Designing a minibinder against a lipocalin-like protein from Cytophagales

How can a small helical protein cover a greasy surface while also satisfying the polar groups in and around it? This site on a lipocalin-like domain-containing protein from Cytophagales mixes leucine, valine, proline and tyrosine with charged side chains and exposed backbone. Burying the nonpolar groups is generally favorable, but polar groups stripped of water need new partners. All structures and binding effects described here are predicted by computation, and none is measured in a laboratory.

Target sequence: MKKLNTFFAGLMLLLLSLQVNAQTKKGVDYFEGKWKIAIPGTPLGDLKRLIILEKKDNGLSGVVKDDATGKEIAKISKVEVKDNEITIYYNANDVDAVLLLTRKDDEHVAGNLLEAYTVEGIRVKE

Starting binder, 66 residues: QEREEEEEKEAFFAFMEKEAEEMRKRNPKGAEILEEFIERARTEPMSLEEMKKEFRFVFLAIEPDD

Predicted starting complex, target first:
């Protein structure tokens, strides 16, 4: 009985440690990858984008695509990276865009485009 | 003050129509999108501030021509 209880307590602590380590990705390591971004209620209706972020020089770079057609809308000009937040800058049709994404959980982000349009995003699993 | 906003709106409509005309030279599908927005802005209640913000977004969101 006592030895069995100690074993289960030890296993529980080990499992908790694994959960904590699995939630330690941040910044570049967290945001790298592909994200489907939903932008509801725009003047063009509900839009969806595919954001592809790749590691570059201790930061991120990438492209913005239309999710429905796969067509490239713009190359990303700059990404400012924080532990749980990125700010993506791009230019399309001579309009400078600012897309803010904040970590919600391992698979979800939320934020805004142009400080005006609410966005939500889901990580694309490969 | 309302008269001044309506005069500014007409100037902004002229600006938007010119931008759509220039877009037509390089991206006819994009110009159609701009023209549809302009028509909507003329027929629906929209403040000048809303019109400027939404036009900027429409311009941003247009896909490049193939």

Each trial makes one or more swaps in the current lead, which at first is the starting binder. Swaps always refer to the binder, and target residues are identified as such.

1. What is the predicted impact of E54W, A61D, E63W and D65Q together on binding strength? It decreases sharply, and the swaps are dropped. In the current lead, binder E54 rests on target P43, the backbone of A61 hydrogen-bonds to target R49, E63 lies against target D66 and K71, and D65 grazes target K71. The variant cannot be placed reliably on the target. Bulky tryptophans or a new charge at position 61 may spoil the fit, but no single swap can be blamed.

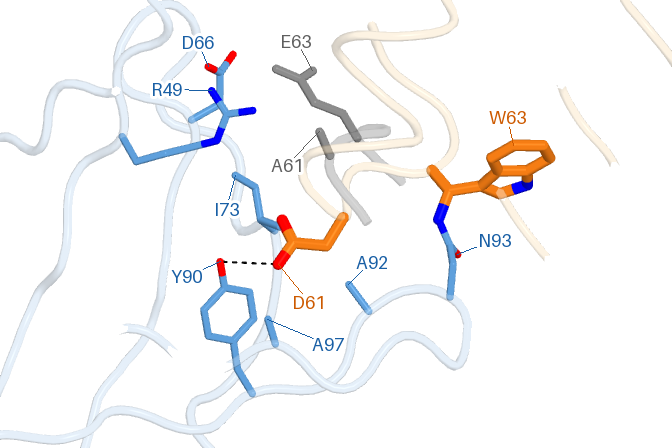
A61D and E63W near target R49, D66, I73 and N93, with old side chains in gray, new ones in orange and target residues in blue. Only one of the repeated predictions is pictured each time, with dashes for its possible hydrogen bonds; a bond that most other predictions lack is treated as absent in the text.

2. Is the F57M variant expected to keep, gain or lose binding? It is likely to keep it, and the current lead stays. Binder F57, in helix 3, sits among target T42, P43, L47, L113 and Y117. Methionine reaches all of these except L47. Elsewhere, binder A61 picks up target L44, while E63 leaves target D66 and K71. A flexible nonpolar chain apparently serves about as well as the ring.

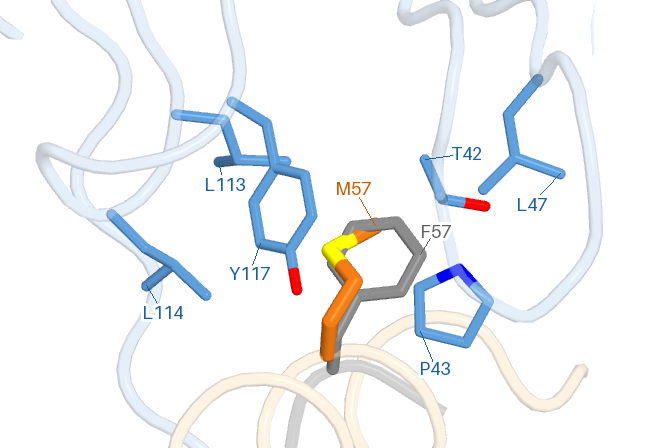
F57M among target T42, P43, L47, L113 and Y117.

3. Does D66W strengthen predicted binding? No, it gets much weaker, and the aspartate stays. Binder D66, at the end of the chain, forms a salt bridge with target K71. Tryptophan has no charge to offer the lysine, and the variant has no dependable bound structure. Either the lost charge pair or the added bulk could be responsible.

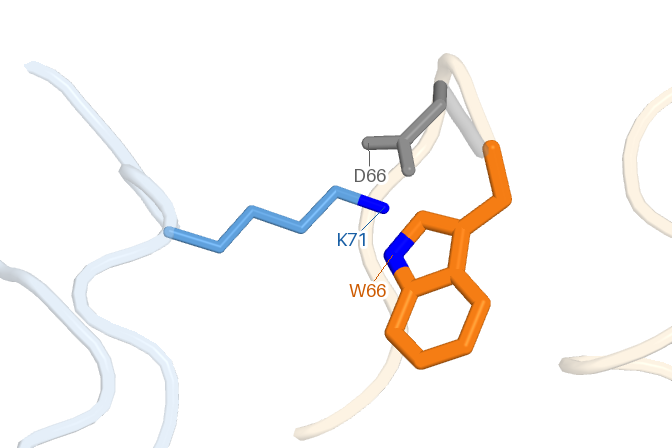
Binder swap D66W beside target K71, with the variant laid onto the earlier design's pose.

4. Is modelled binding diminished in the K53I variant? No, it is about the same, so the current lead stands. Binder K53, in helix 3, only brushes target A116 and Y117, whereas isoleucine settles against that tyrosine. Meanwhile, binder A61 loses its backbone hydrogen bond to target R49. The gain and loss may cancel, or both may be minor.

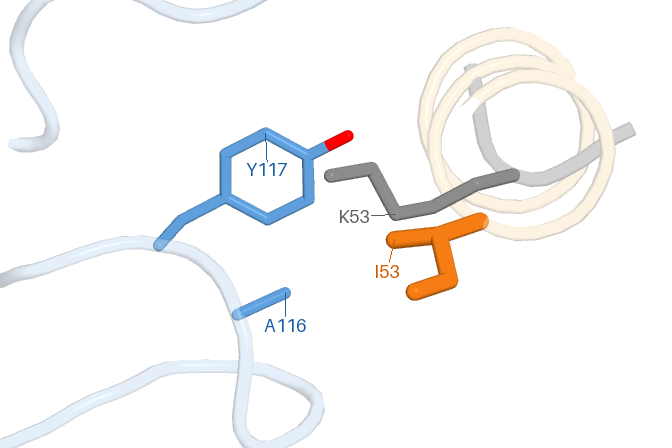
K53I beside target A116 and Y117.

5. Does F59M leave the target bound more firmly in the prediction than the current lead does? Yes, more firmly, and the swap is carried forward. Binder F59, in helix 3, lies against target N93 and V95 and hydrogen-bonds to that asparagine through its backbone. Methionine retains the bond and the valine contact but gives up the packing on target N93, and binder V58 loses target P43. These losses do not explain the gain, though a slimmer side chain may fit more easily.

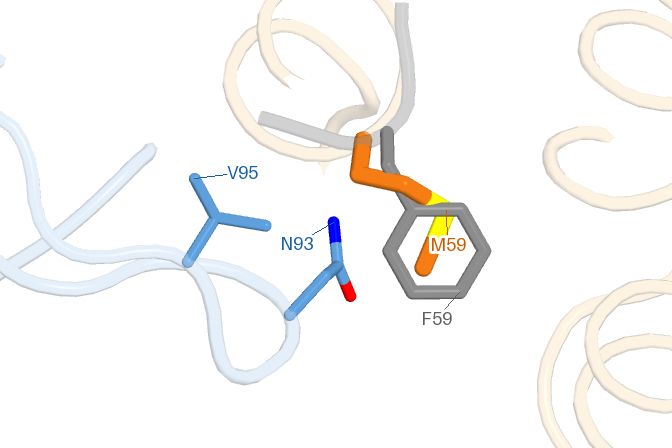
F59M beside target N93 and V95.

6. How do E54M and P64R together affect computed binding strength? It decreases, and neither is kept. Binder position 54 touches target P43 with either side chain. In the tail loop, R64 keeps proline's contact with target I73 and adds packing, a salt bridge and a backbone hydrogen bond with target E72. The richer contacts leave the decline unexplained. Losing proline's rigidity or glutamate's charge might outweigh them.

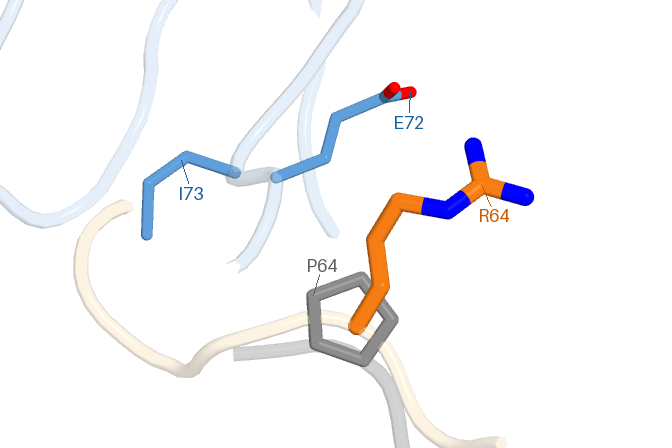
P64R beside target E72 and I73.

7. Should a variant with M23I and L60Q be expected to keep, gain or lose binding? It is likely to lose a great deal, and it is set aside. Binder M23, in helix 1, hardly reaches target N93, but L60, in helix 3, nestles among target Y90, A92, V95, A97, L113 and L114. No trustworthy placement emerges for the variant. A polar amide in that nonpolar pocket is a plausible cause, although L60Q is not tested alone.

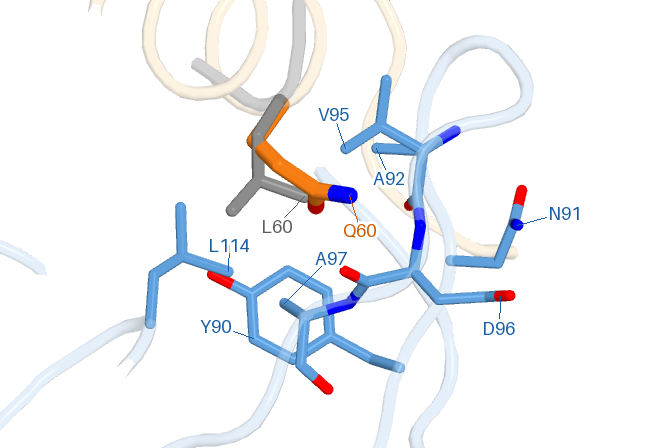
L60Q among target Y90, A92, V95, A97 and L114, with the variant laid onto the earlier design's pose.

8. Does E63L strengthen the binder's modelled hold on the target? Yes, it does, and the variant becomes the current lead. Binder E63, in the tail loop, holds a negative charge close to that of target D66. Leucine still touches that aspartate and also reaches target I73. The benefit probably comes from relieving repulsion and adding nonpolar contact.

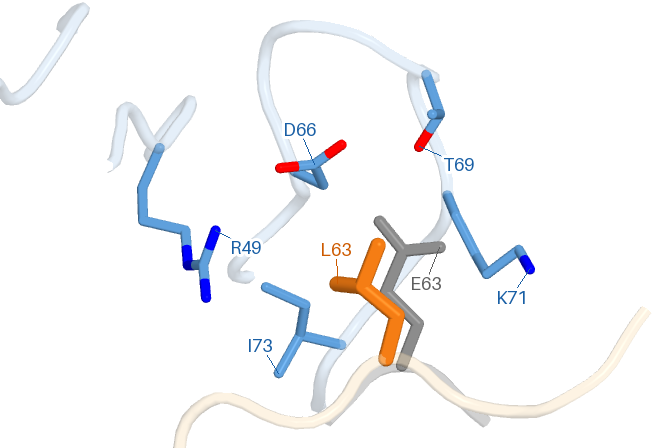
E63L near target R49, D66, K71 and I73.

9. Is predicted binding diminished by I33T with M46I? No, it is enhanced, and both swaps join the current lead. In helix 2, binder T33 touches target L44 as isoleucine did. Loop position 46 has no lasting contact with the target before or after, and binder L60 loses its contact with target A92. The contacts offer no clear reason for the gain, and neither swap can be credited separately.

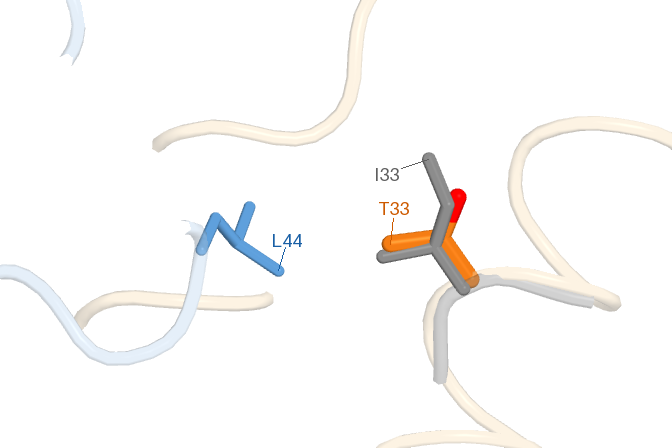
I33T beside target L44.

10. With A61G, is the target predicted to be held more firmly than by the current lead? No, far less firmly, so the variant is discarded. Binder A61, at the end of helix 3, makes a backbone hydrogen bond to target R49. Here glycine loses it and only skims target L44, L47 and R49. Binder L60 also loses target Y90 and L113, although R56 gains target L114 and M59 gains target N93 and V95. Glycine's flexibility may let the helix end shift in this particular sequence. The missing bond alone seems insufficient, since trial 4 loses it without a net cost.

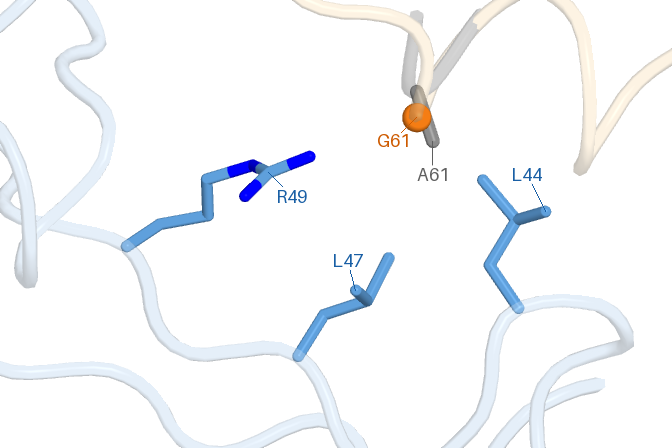
A61G near target L44, L47 and R49.

11. What impact does F57M have on the computed binding strength of the lead as it now stands? It is essentially unaffected, and the swap is not adopted. Methionine again keeps target T42, P43, L113 and Y117 while losing target L47. Binder F37 and V58 gain target P43, and M59 gains target N93. In exchange, binder R56 loses its hydrogen bond to the backbone of target D96, and L60 loses target Y90 and L113. The rearrangements appear to balance.

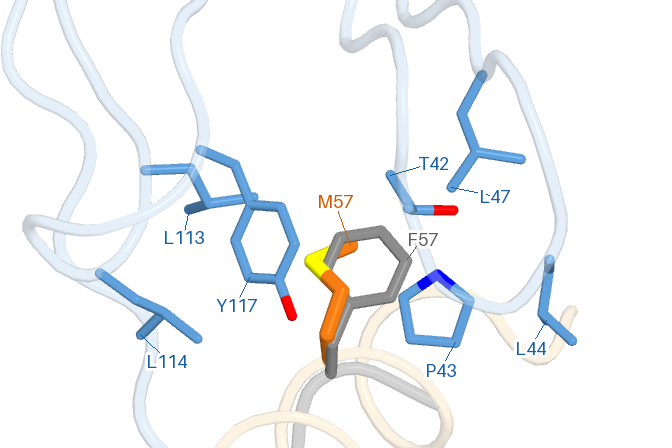
F57M among target T42, P43, L44, L47, L113 and Y117.

12. Is the combination of R40L, K53F, R56N and F57Y expected to keep, gain or lose binding? It is likely to lose heavily, and the current lead remains. Binder R40 and R56 hydrogen-bond to the backbones of target P43 and D96, respectively. Both bonds vanish, although N56 still touches target V95. Binder Y57 lacks phenylalanine's contact with target T42, and L60 loses target Y90. On the other side, binder F53 lies against target A116 and Y117, E54 bonds to that tyrosine, and M59 gains target N93 and V95. The arginine bonds may matter more than these gains, but the swaps are not separated.

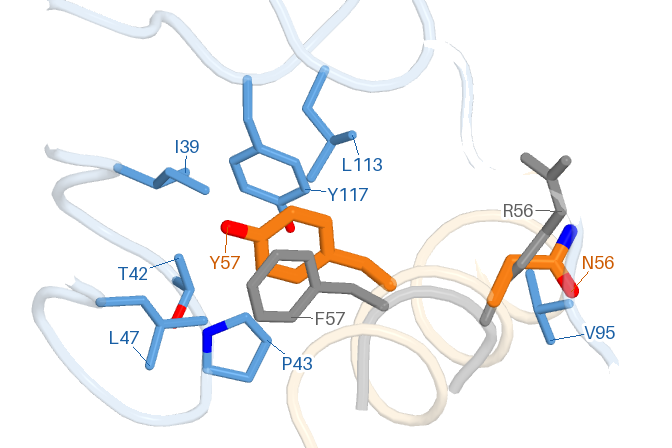
F57Y and R56N near target T42, P43, L47, V95, L113 and Y117.

13. Do E2S, K53I, F57M and A61G together strengthen predicted binding? Yes, they do, and all four are carried forward. Binder position 2 makes no lasting target contact either way. I53 closes onto target Y117, and M57 keeps phenylalanine's partners except target L47. This time G61 preserves the backbone bond to target R49. Binder M23 gains target N93, and F37 and V58 gain target P43, while L60 loses target Y90 and L113. Alone, K53I and F57M are predicted to be neutral and A61G very harmful, so the effect of glycine seems to depend on its company. Perhaps the other swaps seat helix 3 differently.

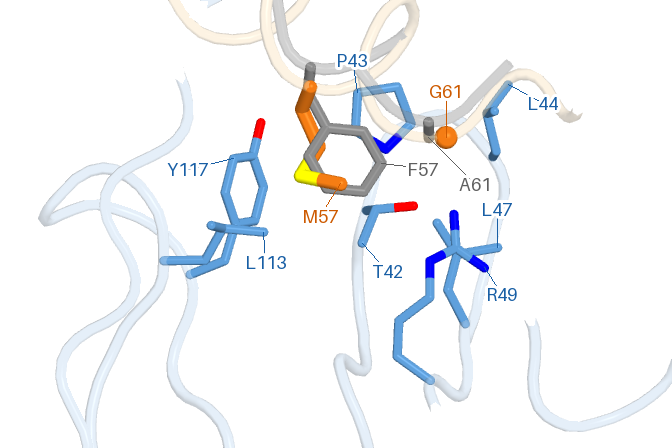
F57M and A61G near target P43, L47, R49, L113 and Y117.

14. Is computed binding diminished in the variant with M59Q and I62F? Yes, it is diminished, and both swaps are left behind. Each position keeps its backbone bond to target N93. Binder Q59 still touches target V95 but no longer leans on the asparagine, which F62 now does. Binder R26 gains a salt bridge with target D94, and P64 gains target I73. However, binder M23 leaves target N93, T33 leaves target L44, and L60 loses a backbone bond to target R49. Such scattered changes suggest a less favorable seating of the whole binder.

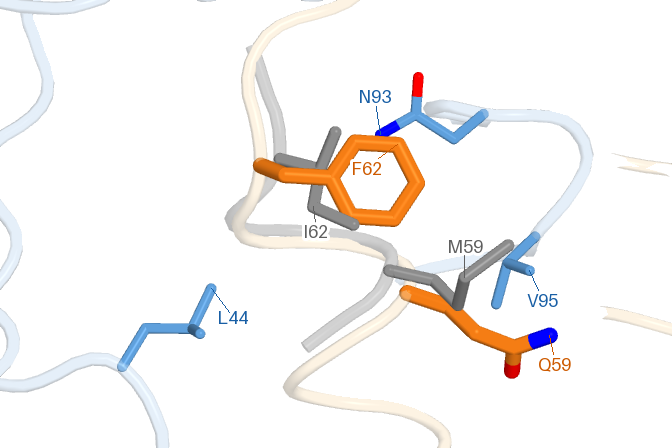
M59Q and I62F near target L44, N93 and V95.

15. Would R40K, I53V, M57S and L63F leave the target more firmly bound in the model than the current lead does? No, much less firmly, and none is retained. In the lead, binder R40 bonds to the backbone of target P43, I53 meets target Y117, M57 lies among target T42, P43, L113 and Y117, and L63 touches target D66 and I73. The variant's position is too uncertain to read contacts from. Small, polar serine may leave the pocket around binder position 57 unfilled, but any of the swaps could contribute.

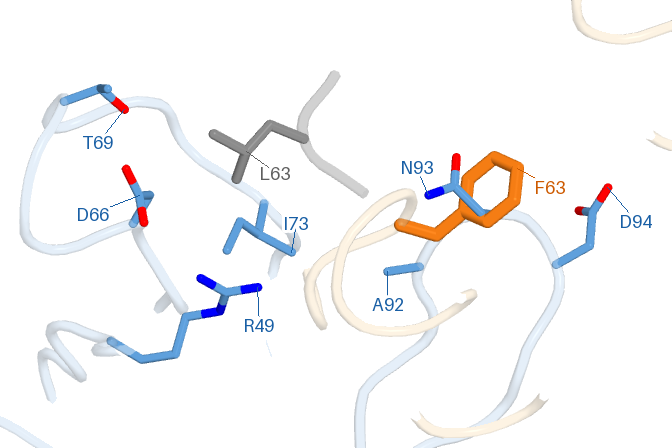
L63F near target R49, D66, T69 and I73, with the variant laid onto the earlier design's pose.

16. What do M23L, L60M, I62L and P64A do to predicted binding strength? It falls steeply, and the current lead is unchanged. Binder L62 and A64 preserve the backbone bonds to target N93 and K71, respectively. M60 keeps target V95, A97 and L114 and gains target L113, but loses target A92 and the backbone bond to target R49. Binder positions 23 and 59 stop packing against target N93, and T33 leaves target L44. A poorer fit at position 60 or a looser tail could be involved, though neither is isolated.

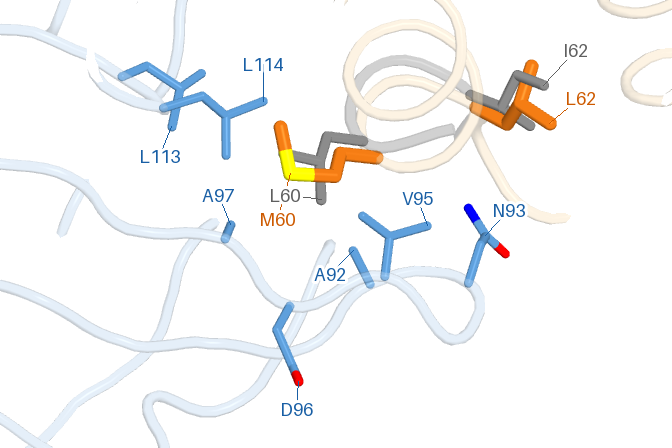
L60M and I62L near target A92, N93, V95, A97, L113 and L114.

17. Is the E54D variant expected to keep, gain or lose binding? It is likely to keep it, and glutamate stays. Both acids touch target P43 from helix 3, and the shorter aspartate adds a hydrogen bond to target Y117. That bond may bring little because it replaces bonds to water.

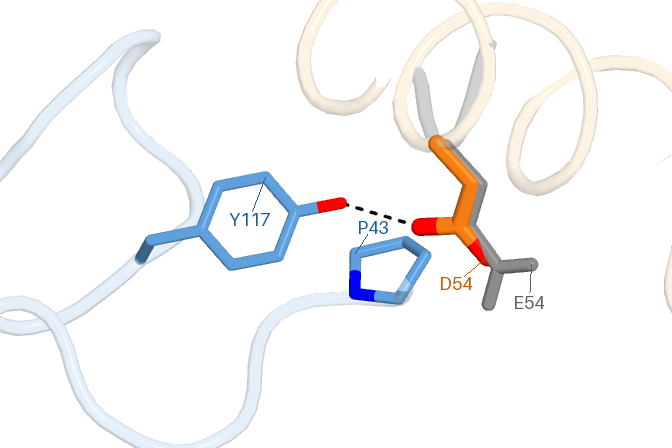
E54D beside target P43 and Y117.

The best design overall comes from trial 13. It carries E2S, I33T, M46I, K53I, F57M, F59M, A61G and E63L. Its interface is modelled with confidence, and it is predicted to bind far better than the starting binder.

Final sequence: QSREEEEEKEAFFAFMEKEAEEMRKRNPKGAETLEEFIERARTEPISLEEMKIEFRMVMLGILPDD

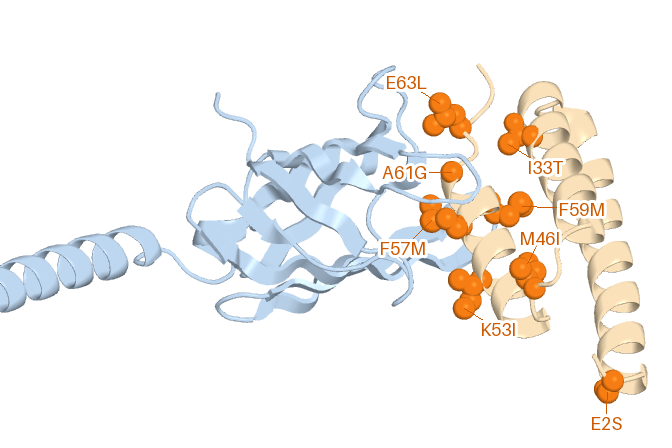
The whole final complex, with the target in pale blue, the binder in pale orange and side chains that differ from the start as orange spheres.

The predictions favor a binder whose helix 3 presents a well-fitted nonpolar face. Binder position 57 accepts phenylalanine or methionine against target T42, P43, L113 and Y117, and leucine at 60 fits among target A92, V95, A97 and L114. Methionine is preferred to phenylalanine at 59, beside target N93 and V95. In the tail, leucine is preferred to glutamate at 63, beside target D66 and I73. Binder T33, F37, E54 and V58 cover target P43 and L44, while I53 meets target Y117 and M23 meets target N93.

Polar contacts frame this face. Binder R40 and R56 reach the target's backbone, the binder's own backbone from 59 to 62 bonds to target N93 and R49, and binder P64 and D66 engage target K71. The predictions argue against an acid at binder position 63, tryptophan in place of the terminal aspartate, and glycine at 61 without its accompanying swaps. More tentatively, because the evidence comes from combined swaps, they favor keeping both arginines, L60 and P64, and avoiding polar side chains at 57, 59 and 60.